# Mutations in a minibinder against an enoyl-CoA hydratase/isomerase family protein

The binder covered a surface near the N-terminus of the target, an enoyl-CoA hydratase/isomerase family protein from Alphaproteobacteria. This surface comprised a helix, its flanking loops, a β-strand and part of a later helix. All structures and binding effects described here were inferred by computation, not observed.

Target sequence: MNATNPQMHQELERAFPEIGRDPDCNVVILTGEGRCFSAGGDIVDMRDRLDDHVRWLEAMREARAILYNVVDLPQPLICKVNGAATGLGSTLALFSDIIVAKDTAKIADTHVNVGLVAGDGGAVIWPAIIGHARAKLYLLTGKPITGKEAAEIGLITEAVPAEALDARVQEIAETIAALPAVAVKLTKKSINMDLRQKLDTMIEAHLGYETMSHLSLDHREAINAFADKRTPVFTGK

Starting binder sequence: MDLEINFKNPEEAKKMLKKLTLIYEKEYKNPNPTEEELIKMLKSGKFKGIVRAIMLLLLYRIKKGKDPPVSFKFKKGILTITV

A model of the two together, with the target as the first chain:
Amino acid sequence: MNATNPQMHQELERAFPEIGRDPDCNVVILTGEGRCFSAGGDIVDMRDRLDDHVRWLEAMREARAILYNVVDLPQPLICKVNGAATGLGSTLALFSDIIVAKDTAKIADTHVNVGLVAGDGGAVIWPAIIGHARAKLYLLTGKPITGKEAAEIGLITEAVPAEALDARVQEIAETIAALPAVAVKLTKKSINMDLRQKLDTMIEAHLGYETMSHLSLDHREAINAFADKRTPVFTGK
Amino acid sequence: MDLEINFKNPEEAKKMLKKLTLIYEKEYKNPNPTEEELIKMLKSGKFKGIVRAIMLLLLYRIKKGKDPPVSFKFKKGILTITV
Repeated sequence: MNATNPQMHQELERAFPEIGRDPDCNVVILTGEGRCFSAGGDIVDMRDRLDDHVRWLEAMREARAILYNVVDLPQPLICKVNGAATGLGSTLALFSDIIVAKDTAKIADTHVNVGLVAGDGGAVIWPAIIGHARAKLYLLTGKPITGKEAAEIGLITEAVPAEALDARVQEIAETIAALPAVAVKLTKKSINMDLRQKLDTMIEAHLGYETMSHLSLDHREAINAFADKRTPVFTGK
Repeated sequence: MDLEINFKNPEEAKKMLKKLTLIYEKEYKNPNPTEEELIKMLKSGKFKGIVRAIMLLLLYRIKKGKDPPVSFKFKKGILTITV
């Protein structure tokens, strides 16, 4: 079955610490293949997890690990958002250092639309970047935002036309790679001390809240309704 | 070191693994290392950083029987990861 998102999480969890220790690596670019940067969760996998608490807890551990790996990565991380970004992948993009998206890319945190708390980093990062008022609109509705709109409100670094995306990201990466690596890496670390403190303070509780929502009847209804291609009926339990 | 690897083709991944082991071991005899041989190479401490990250991904692929959905390009200090 097509389970690329869970495999991507495990691969990045394994790879990022090793990349961080490479003295020859000055900057990292993360991007997607084709028309999509990061698809949402796999419905088959989400349905399988409804009754498998061990699999759920492992997914939570993996989500936590990759957030810290991104924040703690010594090298600047540039996210090239080449297409749609949903689920944990959109959260990872927002935790990166420099985010360049094509104008029309759609970015969303859709946790609430499937009955889950945005607890795997979303409720930490969205308010940290755009303030509580705007974050509540997007996180409480699951409303998508385009790359253009995201840049206008400061959610991401910049948005460019599709044909300019590769060149712009490469230009930024080359600028960073030509600079003194110690100064660059420790400047990132200095900036991220505030973000790391927020993550340390909030993430365990947020993952706990998401786990509470995973146990809700409404989460089960959301997943089953999606799989059955029907309108869900939520009860607030 | 400049590297480009795409895990879409298992034979290219095995060729890259052989190249990486030859750089570090000089006379690695087996072009198709087993999981046990990869674990031994990882424990040796000779592979670090991006090279070690690639070896961990190759070991993961062998255990799962499929290519990981990522590729790496590393040139002039810039690492690009495509997922």

The 83-residue binder laid its third helix against the target's helix and paired its last strand with the target's strand. Each design was made from, and compared with, the running best, initially the starting sequence. Residues belong to the binder unless marked as the target's.

## 1. G49K and I50R

With G49K and I50R, the design was a much poorer predicted binder and was dropped. In the third helix, G49 had grazed target E18, I19 and D22, while I50 had packed against target D22 and C25 and formed a backbone hydrogen bond to target D22. No reliable pose emerged for the mutant; the long, charged side chains may have crowded this close approach.

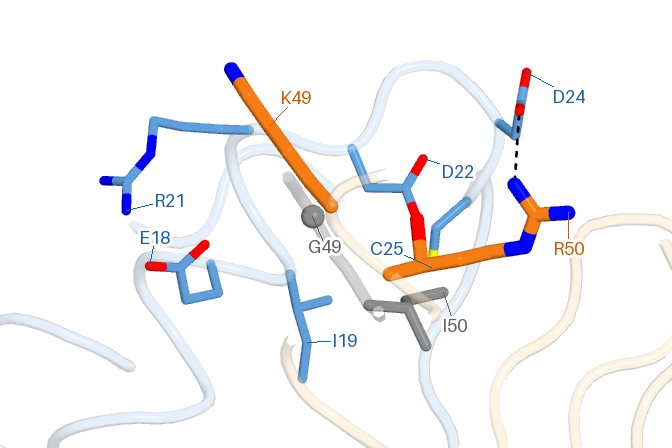
G49K and I50R near target E18, D22 and C25, with old side chains gray, new ones orange and target residues blue. Here and below, any dashes link polar atoms that lie close in one sampled model; a bond that most other predictions lack is treated as absent in the text.

## 2. P68A

P68A gave a better predicted binder and became the running best. The loop proline had rested on target E11, whereas alanine only brushed target N5. R61 gained a salt bridge with target E11 and L57 packed against target A15, suggesting that removing the ring let the helix settle more favorably.

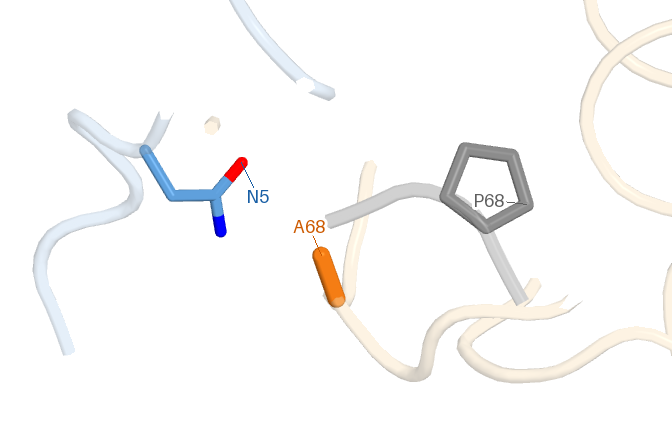
P68A near target N5, with the old binder laid onto the new pose.

## 3. I50L and A53E

Combining I50L with A53E produced a much poorer predicted binder, which was discarded. L50 still contacted target D22 but lost target C25. A53 had sat against target A15 and E18; glutamate formed a salt bridge with target R14 but put negative charge beside target E18. R52, L56 and L57 also lost packing, so crowding or repulsion may have unseated the helix.

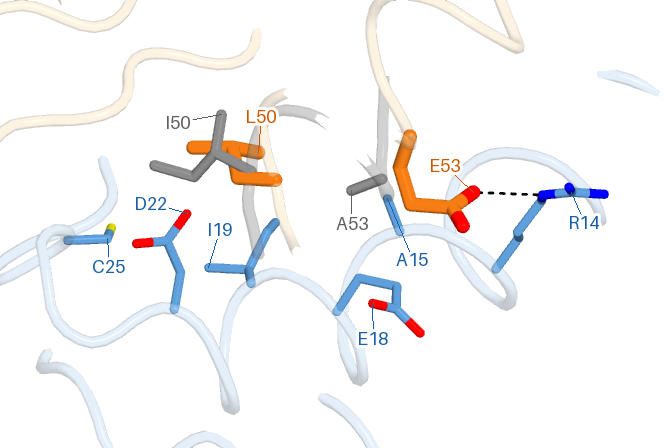
I50L and A53E with target R14, A15, E18, D22 and C25.

## 4. R61A and I81L

The design carrying R61A and I81L was a poorer predicted binder and was not kept. Alanine removed the salt bridge from R61 to target E11. In the last strand, L81 retained the backbone hydrogen bonds to target I29 and T31 but packed against target F16 instead of V28 and L30. Either change could have been responsible.

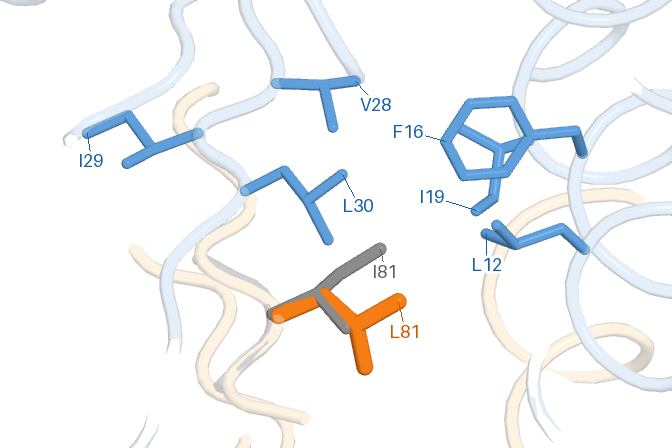
I81L among target F16, V28, I29 and L30.

## 5. M1S and L79F

M1S and L79F yielded a poorer predicted binder, leaving the running best unchanged. Neither residue at position 1 touched the target consistently. Like leucine, F79 packed against target I19 and paired through its backbone with target V27 and I29. L56 shifted from target E18 to R14, but the contacts offered no clear explanation.

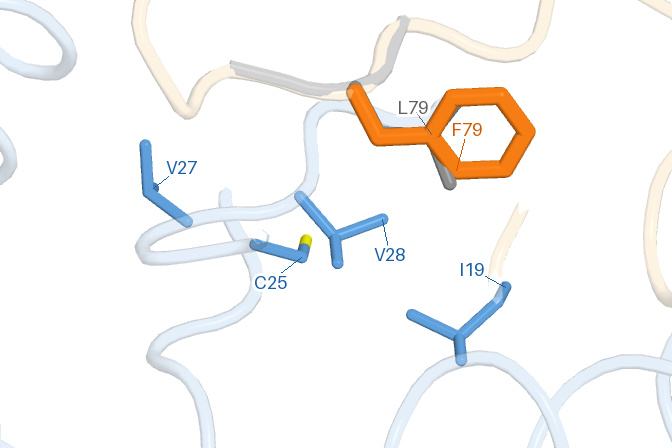
L79F beside target I19, C25, V27 and V28.

## 6. Y60W

Y60W made an equally good predicted binder, or nearly so, and tyrosine was retained. Tryptophan preserved the packing against target E11 and R14 but lost the hydrogen bond to target Q10. Aromatic packing therefore seemed to matter more here than the hydroxyl group.

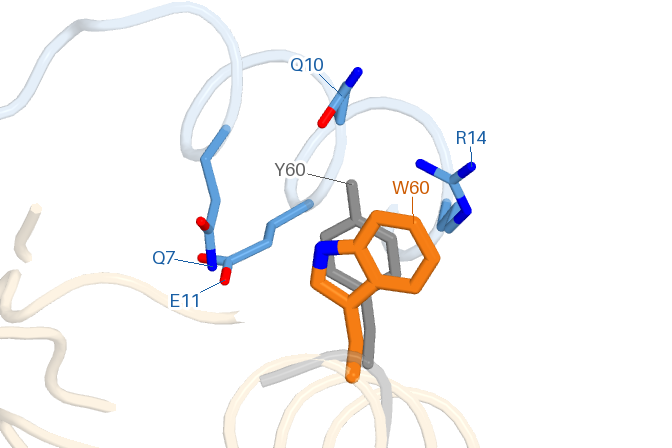
Y60W with target Q7, Q10, E11 and R14.

## 7. P10R and K46R

Together, P10R and K46R gave a better predicted binder, the new running best. Neither position, one in the first helix and one in a loop, made steady target contact before or after. R61 added packing against target E11 and L57 lost target A15, which did not readily account for the improvement.

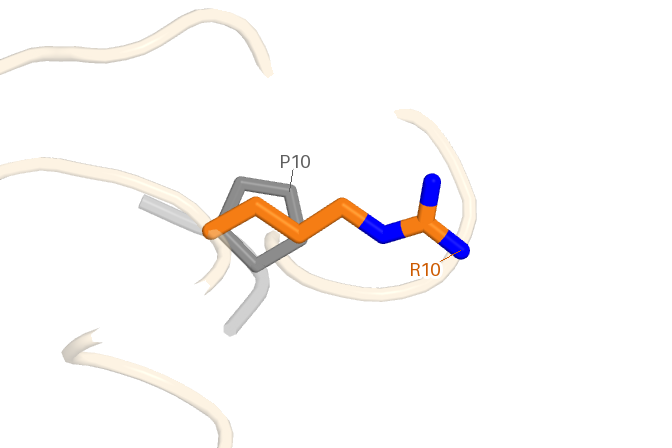
P10R, with no target residue close enough to be drawn.

## 8. R52S and K66I

R52S with K66I made a better predicted binder, and both mutations were carried forward. S52 gave up arginine's salt bridge with target E18 but still packed there and hydrogen-bonded to target R21. I66 replaced a backbone hydrogen bond to target Q7 with packing against it. K48 gained salt bridges with target D22 and D24, and G49 a backbone hydrogen bond to target D22. Closer engagement of this acidic loop may have helped, though neither mutation was tested alone.

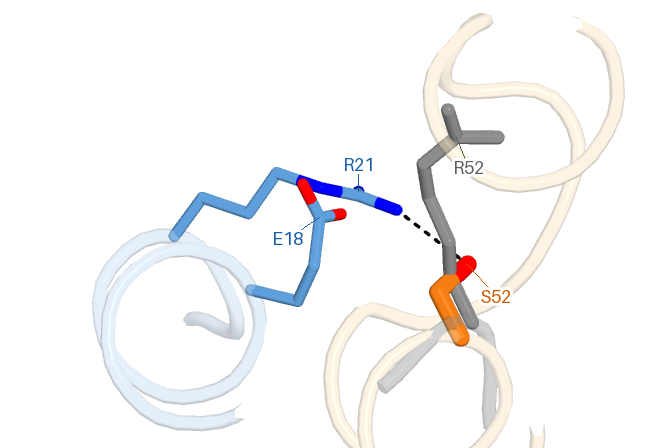
R52S beside target E18 and R21.

## 9. G49Q and I78E

A poorer predicted binder resulted from G49Q and I78E, and both were dropped. Q49 packed against target R21 and D22 but lost glycine's backbone hydrogen bond. I78 had lain against target V27, I29, A173, E174 and A177. Glutamate kept only target V27 and A173, hydrogen-bonded to target Q170 and brought like charge near target E174, probably an awkward fit for this largely nonpolar patch.

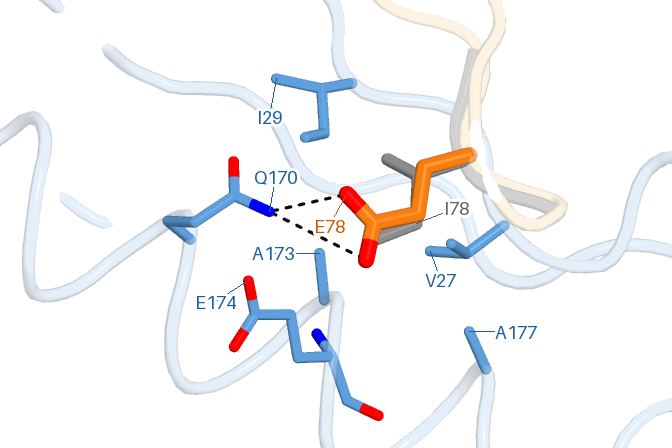
I78E among target V27, I29, Q170, A173, E174 and A177.

## 10. A53P and L79I

The A53P and L79I design was a much poorer predicted binder and was set aside. Position 53 moved from target A15 and I19 to target E18, I19 and D22, while I79 kept leucine's contacts and added target C25. K48 and G49 lost their bonds to the acidic loop. Proline, which lacks a backbone NH, may have distorted the helix.

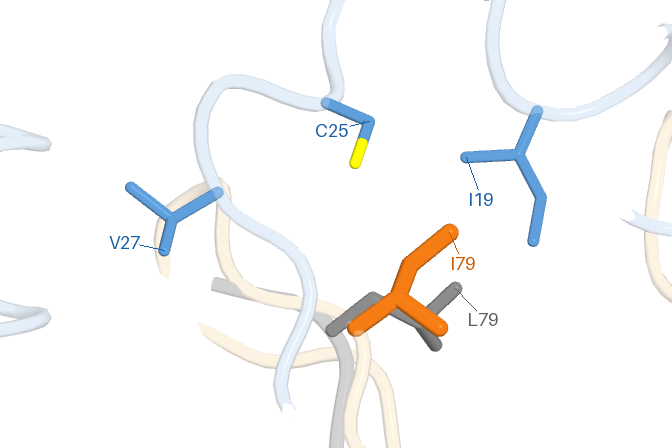
L79I beside target I19, C25 and V27.

## 11. L79K

L79K alone gave a much poorer predicted binder, so leucine stayed. L79 had packed against target I19 within the strand pairing, and with lysine no dependable pose was found. Burying a charge at this nonpolar contact was the likely cost.

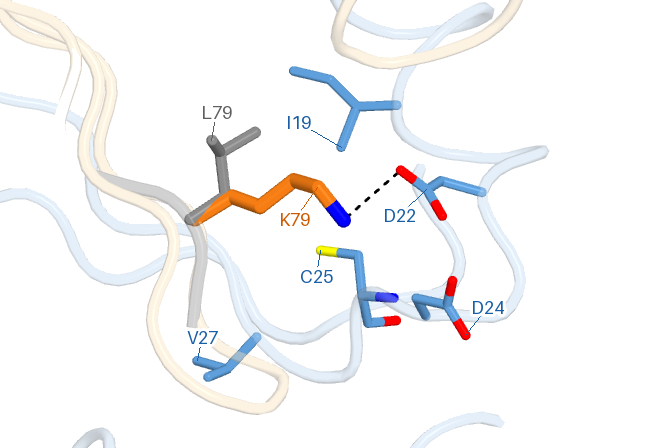
L79K near target I19, D22, D24, C25 and V27.

## 12. G49F and I50H

Introducing G49F and I50H made a much poorer predicted binder, which was not pursued. F49 traded glycine's backbone hydrogen bond for packing against target R21, D22 and P23. H50 added a hydrogen bond to target D22 but lost isoleucine's packing there and against target C25. The salt bridge from K48 to target D22 also disappeared, again suggesting little tolerance for bulk beside this loop.

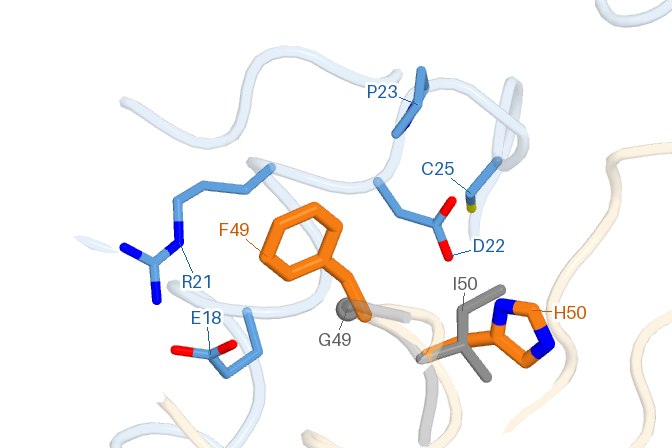
G49F and I50H with target R21, D22, P23 and C25.

## 13. A53V and I81S

With A53V and I81S, the design was a much poorer predicted binder and was discarded. V53 kept target I19 but exchanged target A15 for E18. S81 maintained strand pairing without isoleucine's packing against target L30, and K48 and G49 lost their bonds to the acidic loop. Crowding under the helix and lost hydrophobic contact were both plausible causes.

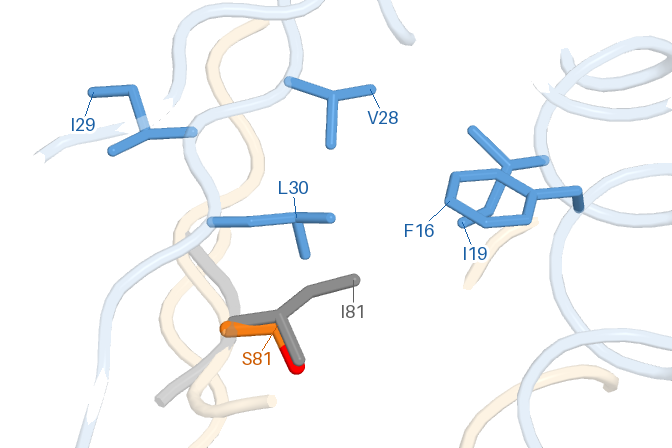
I81S near target F16, V28, I29 and L30.

## 14. I39T and L56K

I39T plus L56K produced a much poorer predicted binder, and neither was kept. In the second helix, I39 had grazed target R14, while threonine made no steady contact. K56 retained leucine's packing against target E18 and added a salt bridge to it, but lay near the like charge of target R21. The new ion pair apparently could not offset the other changes, including the loss of the K48 and G49 bonds.

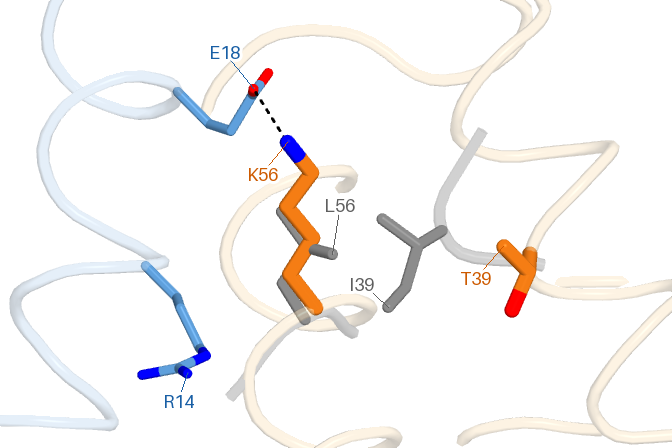
L56K and I39T with target R14 and E18.

## 15. F47S and L79F

Pairing F47S with L79F gave a poorer predicted binder, and the running best stood. S47 kept the backbone hydrogen bond to target R21, and F79 reproduced leucine's contacts. Elsewhere, Y60 lost packing against target R14 and V83 against target L30. Both designs containing F79 fared worse, hinting that the ring fitted less well, although each carried another mutation.

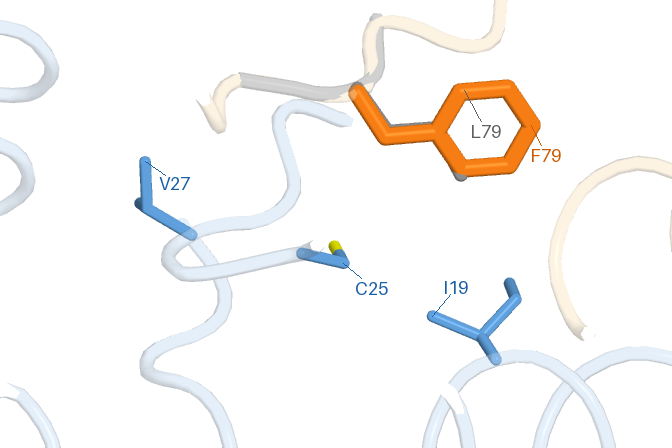
L79F beside target I19, C25 and V27.

## 16. I66W and F74K

The design with I66W and F74K was a much poorer predicted binder and was dropped. W66 extended the packing from target Q7 to Q10 and E11. In the second strand, K74 replaced phenylalanine's packing against target D24 and C25 with a salt bridge to target D22, while K48 and G49 lost their bonds to that loop. Lysine may have competed with K48, though the tryptophan could also have shifted the pose.

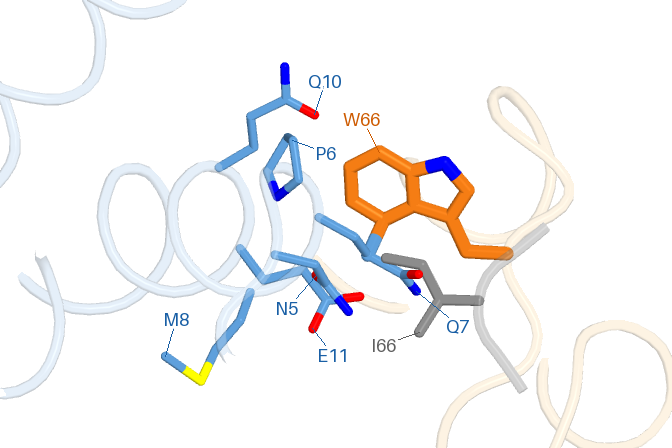
I66W near target Q7, Q10 and E11.

## The final design and what the target wants

The overall best was design 8, carrying P10R, K46R, R52S, K66I and P68A. It was a much better predicted binder than the start, with a confidently modelled interface.

Final binder sequence: MDLEINFKNREEAKKMLKKLTLIYEKEYKNPNPTEEELIKMLKSGRFKGIVSAIMLLLLYRIKKGIDAPVSFKFKKGILTITV

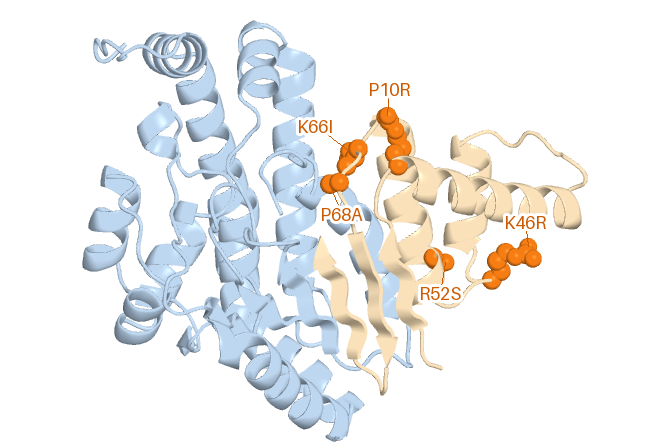
The final complex, with the target pale blue, the binder pale orange and side chains that differ from the start as orange spheres.

The predictions favored backbone pairing of residues 77 to 83 along target N26 to E33, supported by aliphatic side chains: I78 against target V27, I29 and the later helix, L79 against target I19, and I81 against target L30. At the acidic loop, they favored positive K48 reaching target D22 and D24, glycine at 49, and hydrophobic I50 and F74 against target C25. Along the target's helix, they favored small residues at 52 and 53, leucine at 56, an aromatic ring at 60 and R61 paired with target E11, with I66 and A68 in the following loop.

The clearest thing to avoid was lysine at 79. Designs with larger residues at 49 or 53, or polar or charged replacements at 50, 56, 74, 78 or 81, were also poorer predicted binders, although those mutations were tested only in pairs. Added salt bridges did not rescue designs that gave up packing or their hold on the acidic loop.